The starting design is a 120-residue nanobody that sits against a YbjN domain-containing protein from Pseudomonadota, touching it with all three CDR loops. All structures and binding outcomes described here are computed, not measured.

Target: MTAVSVDTQGNTHNPLDIIEEIVVANEWPFDRASEEEMVVEIGGRWCDYRLFFVWQTEVSAMQFSCQFDMKVPVPRRPSIHELLAEVNSKMWLGHFDVCPEEQTPMFRQTLLLRGARAASVEQLEDLVDIALSECERYYPAFQFVIWGGKSAQEAVTAAILDTVGEA

Starting design: QVQLVESGGGLVQAGGSLRLSCAASGFTSKYYSMAWYRQAPGKQRELVAAILPAGITIYADFVKGRFTISRGNAKNTVYLQMNSLSVEDTAVYYCATEILTESGDLEDYWGQGTQVTVSS

Folding the sequences together gives this model.
């Protein structure tokens, strides 16, 4: 498209400052390692989720991920890849992925903020809420594939209908 | 070293109850799938119930709400509460797990089994 340079056209207010306000208001444990990086821990039904926020100042984009507390074993990787395809086809925002370094399933989303002065509180709250909701919804599907002997379709069906597994 | 030791089996009348225990050592069982299997003479070993990390449970269709799998609180132990037992439940019951190795592979471990005999 247009001649979009790698130079930014002004400074968007760092959304991590707003995230910090949200996190403090909700009393979630967090560590802000720098102006550009924050990790938040939020307890859920299945595990304590770890939410990573990374601000890319140069391109005015915030990278977000929400990681599970599990690791994908080598023999289960093909089934997990099928599960990713199945789940992601149903996702209206964000997508699930597996971290190549840690083999940890995660929800991922990037917010593009170029041209805006700031992200709104509502945008950031909705991102976190949607991520947690989708993680809560699909976490059992990952467990069913990794440990439960289910195919991707069986795992998604079981996770959506009921979190109490029946064979 | 990883070990699984089952206990709690025995002779019980139809309609009765037993509670099986699986004592795990050499690993922290709450981070892994723990399962009960059974094998009757001349039949293939079949899944009875499993408890996955995060407490998610799976039951075989034949259980029909009669059995409950659970983990001990501060213990490295998994239980199978078996109620409304029938003669068809007579089998050797095995505790099993899959453990993730440093290379990312899975290794299966089995206990020696405990006999459950249901008399009519």
């Amino acid at each position: 498209m247009t001649a979009v340079s790698v130079d930014t056209q002004g400074n968007t207010h760092n959304p991590l400052d707003i995230i910090e306000e949200i996190v403090v208001a909700n009393e979630w444990p967090f560590d802000r390692a720098s102006e550009e990086e924050m990790v938040v821990e939020i307890g859920g039904r299945w595990c304590d989720y770890r939410l990573f926020f990374v601000w890319q100042t140069e391109v005015s984009a915030m990278q977000f991920s929400c990681q599970f507390d599990m690791k994908v074993p080598v023999p289960r990787r093909p089934s997990i890849h099928e599960l990713l395809a199945e789940v992601n086809s149903k996702m209206w925002l964000g997508h699930f992925d597996v971290c190549p370094e840690e083999q940890t399933p995660m929800f991922r989303q990037t917010l593009l903020l170029r041209g805006a002065r700031a992200a709104s509180v509502e945008q950031l709250e909705d991102l976190v809420d949607i991520a947690l909701s989708e993680c809560e919804r699909y976490y059992p599907a990952f467990q069913f594939v990794i440990w439960g002997g289910k195919s991707a379709q069986e795992a998604v069906t079981a996770a959506i209908l009921d979190t109490v597994g029946e064979a | 070293q990883v070990q699984l030791v089952e206990s709690g089996g025995g002779l019980v009348q139809a309609g009765g109850s037993l509670r099986l225990s699986c004592a795990a050592s050499g690993f922290t069982s709450k981070y892994y799938s723990m399962a009960w299997y059974r094998q009757a003479p001349g039949k293939q070993r079949e899944l009875v119930a499993a408890i996955l990390p995060a407490g998610i449970t799976i039951y075989a269709d034949f259980v029909k709400g009669r059995f409950t799998i659970s983990r001990g609180n501060a213990k490295n132990t998994v239980y199978l509460q078996m109620n409304s037992l029938s003669v068809e439940d007579t089998a050797v019951y095995y505790c099993a797990t899959e453990i993730l190795t440093e290379s990312g592979d899975l290794e299966d471990y089995w206990g020696q089994g405990t006999q459950v005999t249901v008399s009519s």

Numbering is sequential along each chain. The target's helical Trp147 is surrounded by binder Tyr32 and Ser33 of CDR1, Leu52 and Pro53 of CDR2, and Glu98 and Leu106 of CDR3. CDR2 also covers target Gln143 and Phe144, while CDR3 follows the stretch from Lys71 to Arg76. Each design below is made from the best design so far.

The first design combines Tyr31→Trp and Gly104→Asp. Tyr31 has no steady partner, while Gly104 in CDR3 shares a backbone hydrogen bond with target Val74. Would this be a stronger or a weaker candidate for binding?

Prediction: Stronger, it seems, and both replacements are kept. Trp31 lies against target Asp69, Met70 and Trp147. Asp104 retains the backbone bond and forms a salt bridge with target Lys71, while binder Lys30 pairs with target Asp69. Added packing and matched charges may both help.

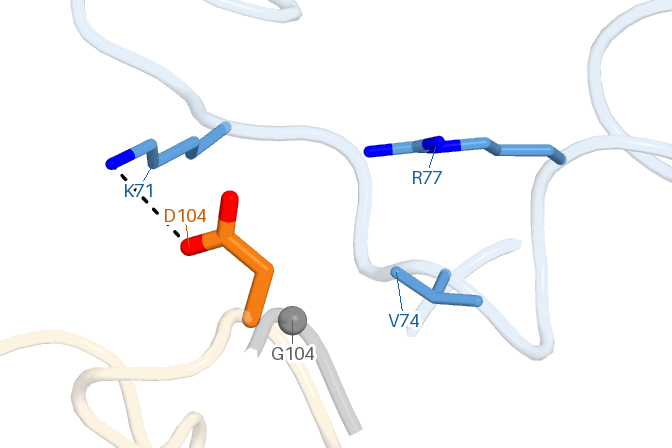
Gly104→Asp beside target Lys71, Val74 and Arg77, with the old residue gray, the new one orange and the target blue. Throughout, dashed lines are the polar contacts of just the one model drawn; a bond that most other predictions lack is treated as absent in the text.

Next come Leu52→Tyr and Ala54→Gly. Leu52 touches target Gln143, Phe144, Trp147 and Gly148, and Ala54 meets Tyr139 and Gln143. What verdict would you give this pair?

Prediction: Favourable; binding goes up, and both carry forward. Tyr52 keeps leucine's partners, while Gly54 only grazes target Trp46 and Tyr139. The backbone of binder Pro53 gains a hydrogen bond to target Gln143, suggesting that the loop settles better against the helix.

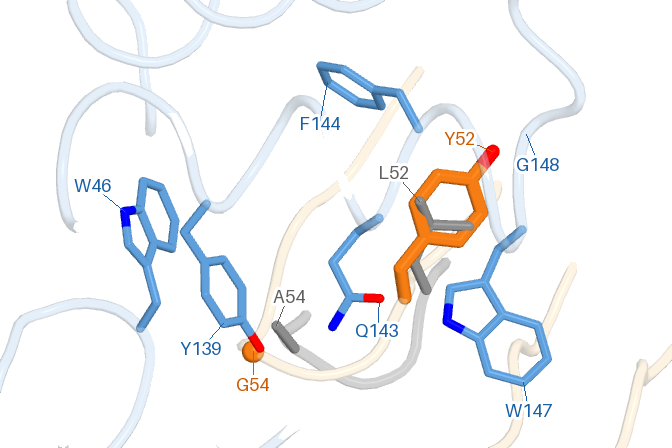
Leu52→Tyr and Ala54→Gly with target Tyr139, Gln143, Phe144 and Trp147.

Tyr32→Trp and Gly54→Asn enlarge two residues that only brush the target, the former at Trp147 and the latter at Trp46 and Tyr139. Do they leave binding intact?

Prediction: No, they impair it severely. Trp32 remains marginal. Asn54 contacts target Tyr139 and hydrogen-bonds to Gln143, but binder Pro53 loses its hold on Gln143. The new bond may displace a more useful arrangement.

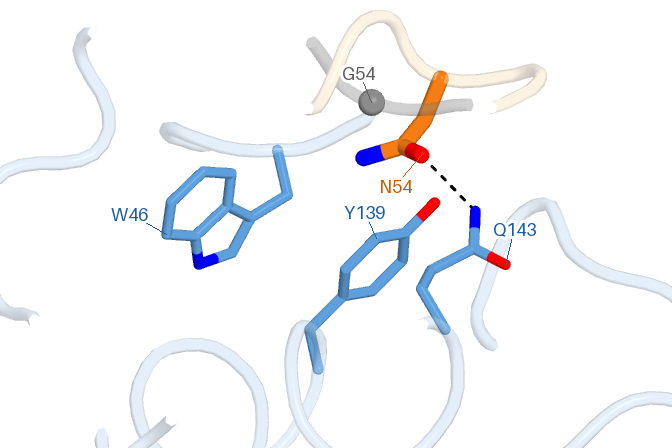
Gly54→Asn with target Trp46, Tyr139 and Gln143.

Consider Ser33→Pro, Gly54→Asp and Leu100→Ile. On the target, Ser33 touches Trp147, Gly54 skims Trp46 and Tyr139, and Leu100 rests on Lys71 and Pro73. Would this design bind any differently from the best design so far?

Prediction: Yes, far more weakly. No reliable placement of the binder emerges, so contacts cannot explain the result.

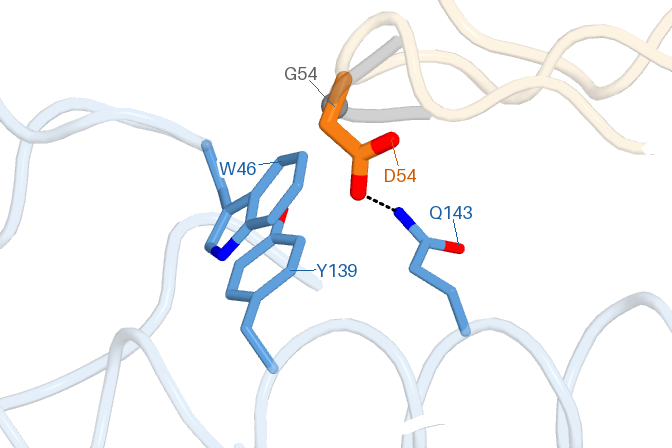
Gly54→Asp with target Trp46, Tyr139 and Gln143.

Now take Pro53→Leu and Asp104→Ile. Pro53 meets target Gln143 and Trp147, while Asp104 bonds to Val74 and, at this stage, pairs with both Lys71 and Arg77. Do these replacements undermine what the binder already does well?

Prediction: Yes, badly. The binder's position becomes uncertain. Isoleucine cannot form salt bridges, which is a plausible cost, but its effect cannot be separated from leucine's.

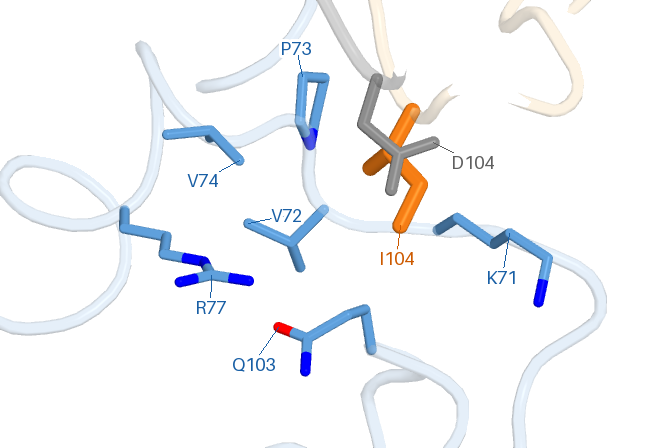
Asp104→Ile with target Lys71, Val74 and Arg77.

Ser33→Val and Pro53→Trp change two neighbours of target Trp147, with Pro53 also bonded to Gln143. Would this be a stronger or a weaker candidate?

Prediction: Much weaker, it seems. Val33 still touches Trp147, but Trp53 finds no lasting contact, and binder Trp31 loses target Met70, Lys71 and Trp147. Extra bulk here may disturb the seating of both loops.

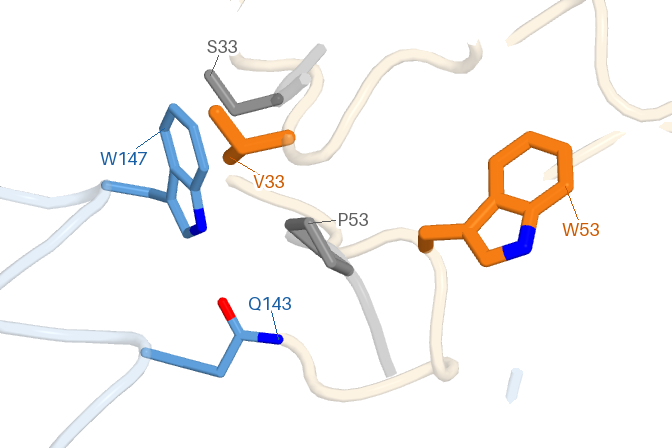
Pro53→Trp and Ser33→Val with target Gln143 and Trp147.

In CDR3, Leu100→Trp replaces a residue lying on target Lys71 and Pro73, and Asp104→Ile replaces the partner of Lys71, Val74 and Arg77. What is your verdict?

Prediction: Unfavourable; binding drops sharply. Trp100 retains only Pro73, Ile104 hardly reaches target Val74 and Pro75, and binder Trp31 loses target Trp147. The missing salt bridges and backbone bond probably contribute.

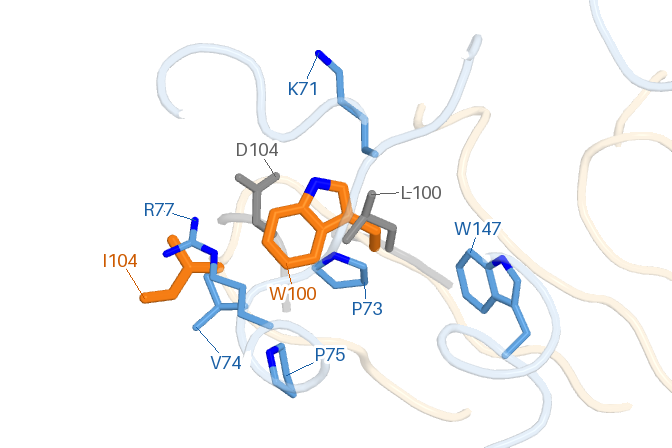
Leu100→Trp and Asp104→Ile with target Lys71, Pro73, Val74 and Arg77.

Another design pairs Trp31→Tyr with Ser33→Ala. Trp31 spans target Asp69, Met70, Lys71 and Trp147, the last shared with Ser33. Does binding stay intact?

Prediction: No, it is greatly impaired. Ala33 keeps its contact, but Tyr31 merely brushes Trp147. Despite some gains elsewhere, the binder loses Lys30's salt bridge and Pro53's hydrogen bond. Tyrosine may engage the target loop poorly.

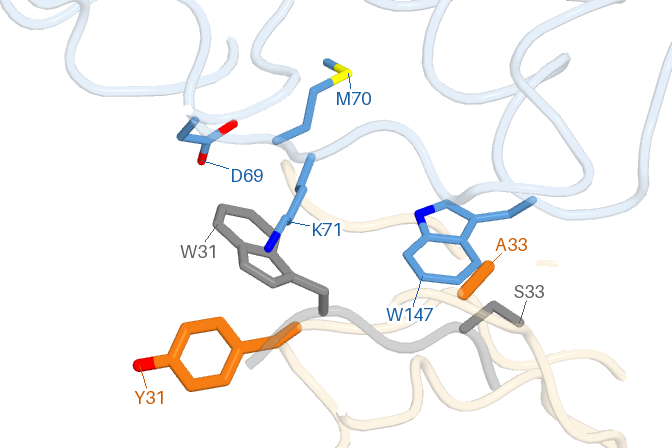
Trp31→Tyr and Ser33→Ala with target Asp69, Met70, Lys71 and Trp147.

Suppose Trp31→Tyr comes with Ile56→Val instead. Trp31 has the same partners, and Ile56 nestles among target Trp46, Tyr139, Pro140, Gln143 and Phe144. Would this bind differently from the best design so far?

Prediction: Yes, much more weakly. Val56 loses only Tyr139, while Tyr31 scarcely meets target Asp69 and Trp147, and binder Lys30 again loses its salt bridge. The repetition casts suspicion on Tyr31, though neither design isolates it.

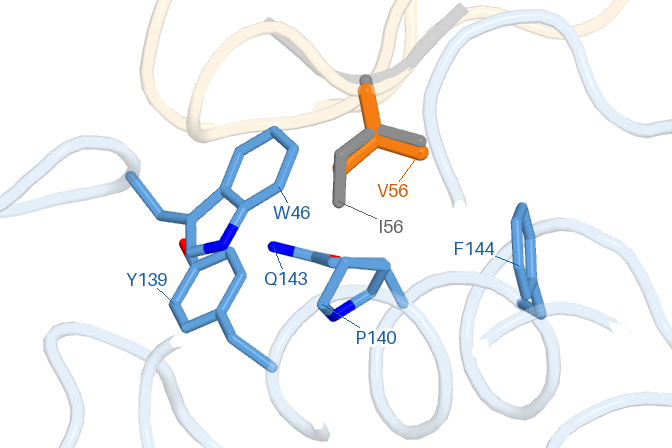
Ile56→Val with target Trp46, Tyr139, Pro140 and Phe144.

Tyr32→Trp, Ser33→Leu and Pro53→His all border target Trp147, which Tyr32 grazes and the other two press against. Do they undermine the existing fit?

Prediction: Yes, severely. Trp32 and Leu33 find no new partners, and His53 has no stable contact, giving up the bond to target Gln143. Binder Trp31 and Tyr52 also shed contacts, which suggests crowding.

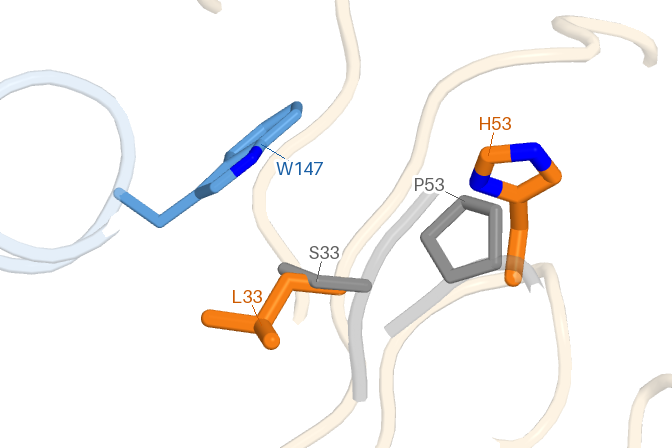
Pro53→His and Ser33→Leu near target Trp147, with the old binder laid onto the new pose.

Try Gly54→Phe with Asp104→Trp. Gly54 lightly touches target Trp46 and Tyr139, and Asp104 pairs with Lys71 and Arg77. Is this a stronger or a weaker candidate?

Prediction: Far weaker, it seems. Phe54 reaches target Asp69 and Tyr139, and Trp104 meets target Lys71 and Gln103 while keeping the Val74 bond. Aromatic contact apparently fails to repay the lost salt bridges and binder Pro53's lost packing against Gln143.

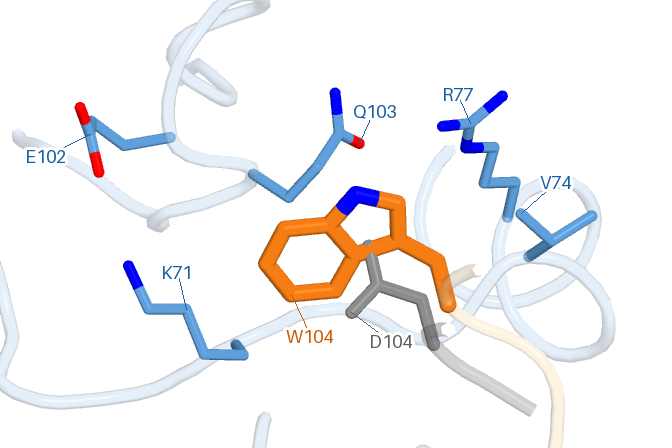
Asp104→Trp with target Lys71, Val74, Arg77 and Gln103.

Tyr52→Phe, Pro53→Arg and Asp104→Glu arrive together. Tyr52 and Pro53 lie along the target helix around Gln143 and Trp147, and Asp104 pairs with Lys71 and Arg77. What verdict would you give?

Prediction: Unfavourable; binding goes down. Arg53 forms a salt bridge with target Asp69, but binder Lys30 loses its own, so the two may compete. Phe52 loses target Phe144, and Glu104 keeps Arg77 and Val74 but misses Lys71, hinting that length matters alongside charge.

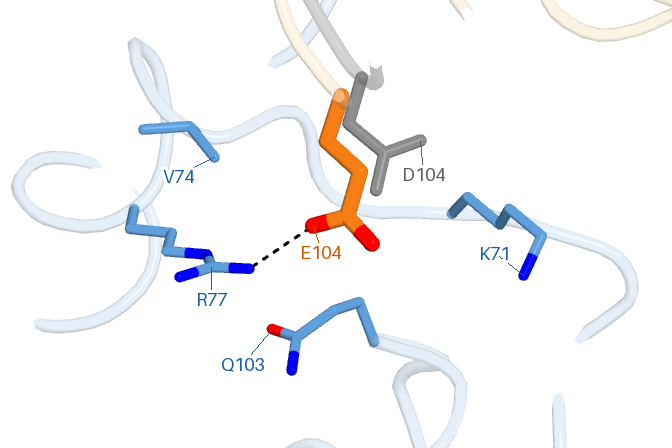
Asp104→Glu with target Lys71, Val74 and Arg77.

Trp31→Gln replaces the ring spanning target Asp69 to Lys71 and Trp147, while Pro53→Met replaces the one against Gln143 and Trp147. Do they leave binding intact?

Prediction: Yes, essentially untouched, and the pair is not adopted. Gln31 contacts target Met70, Lys71 and Trp147 and hydrogen-bonds to Lys71's backbone. Met53 preserves the Gln143 bond and reaches Asp69 and Met70. These flexible side chains seem able to cover similar ground.

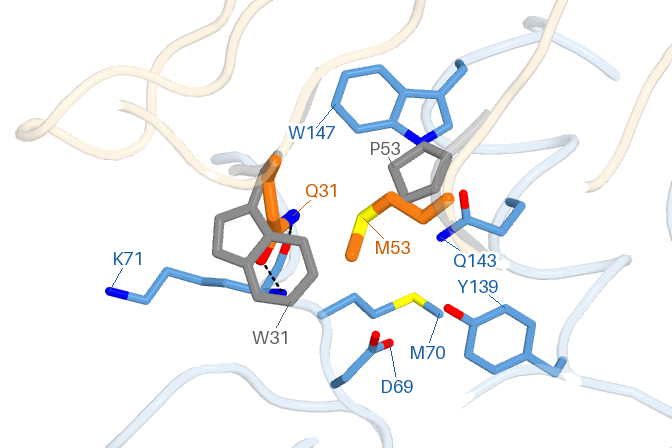
Trp31→Gln and Pro53→Met with target Met70, Lys71, Gln143 and Trp147.

Further along CDR2 come Gly55→Asn, Ile56→Val and Ile58→Asp. Gly55 has no regular partner, Ile56 occupies the target patch around Trp46 and Pro140, and Ile58 touches Phe144. Would this design bind any differently?

Prediction: Yes, more strongly, and all three carry forward. Asn55 brushes Trp46, Val56 keeps all of isoleucine's partners, and Asp58 adds a salt bridge with target Lys150 while still touching Phe144. That charge pair is a plausible contributor, though it is not tested alone.

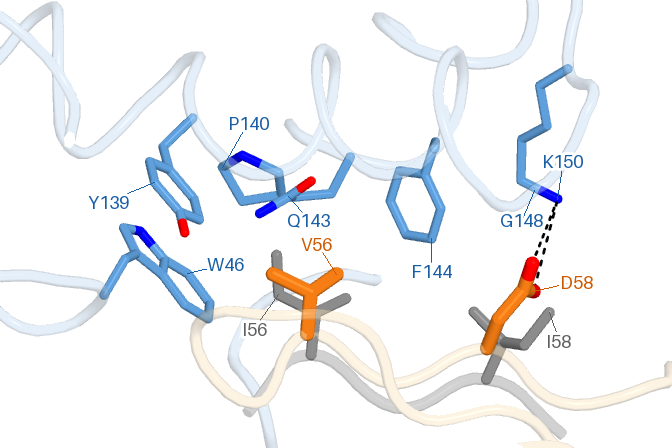
Ile56→Val and Ile58→Asp with target Trp46, Phe144 and Lys150.

Consider Tyr32→Phe, Leu100→Ile and Asp105→Glu. Tyr32 skims target Trp147, Leu100 rests on Lys71 and Pro73, and Asp105 grazes Pro75. Do they undermine the best design so far?

Prediction: No, the design keeps pace, but is not adopted. Ile100 adds contact with target Trp147, while Phe32 and Glu105 stay peripheral. Such conservative replacements probably change too little to matter.

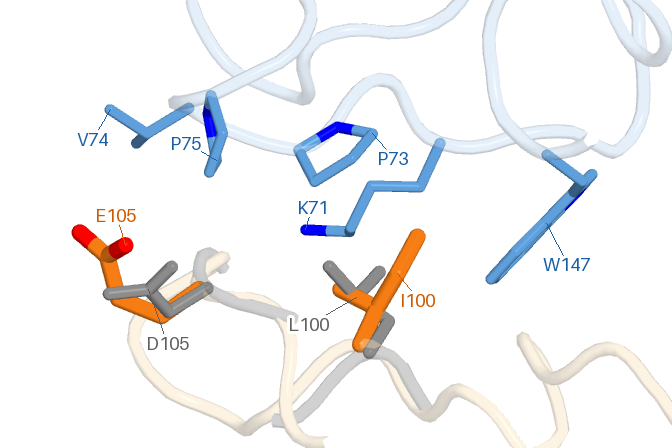
Leu100→Ile and Asp105→Glu with target Lys71, Pro73, Pro75 and Trp147.

The best design overall carries Tyr31→Trp, Leu52→Tyr, Ala54→Gly, Gly55→Asn, Ile56→Val, Ile58→Asp and Gly104→Asp. It is predicted to bind far better than the start, with a confidently modelled interface.

Final design: QVQLVESGGGLVQAGGSLRLSCAASGFTSKWYSMAWYRQAPGKQRELVAAIYPGNVTDYADFVKGRFTISRGNAKNTVYLQMNSLSVEDTAVYYCATEILTESDDLEDYWGQGTQVTVSS

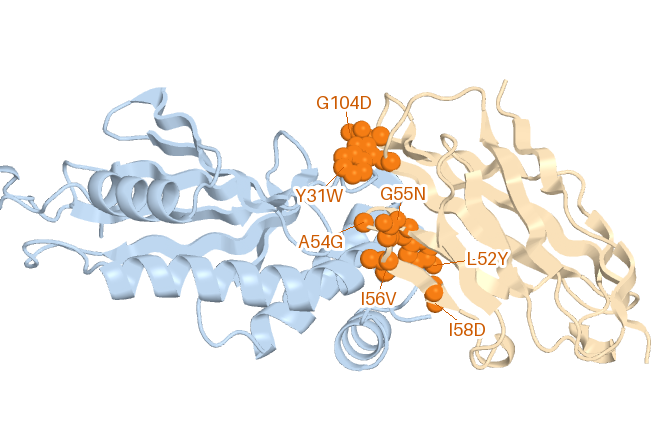
The final complex, with the target pale blue, the binder pale orange and side chains that differ from the start as orange spheres.

The predictions favour a binder that surrounds target Trp147 and matches the charges nearby. Binder position 31 should reach target Met70 and Lys71, as tryptophan and glutamine do. The favoured CDR2 covers the helix with Tyr52, a residue 53 that preserves the backbone bond to target Gln143, a tiny Gly54 and an aliphatic residue 56. In CDR3, aliphatic residues 100 and 106 cover target Pro73. Around this core, binder Lys30, Asp58, Glu98 and Asp104 pair with target Asp69, Lys150, Arg76 and Lys71, respectively.

The predictions disfavour designs that restore Tyr31, put aromatic rings at 53, place asparagine, aspartate or phenylalanine at 54, or make 104 hydrophobic. Every design replacing Ser33 also fares poorly. Because replacements always come in groups, each of these preferences remains an inference.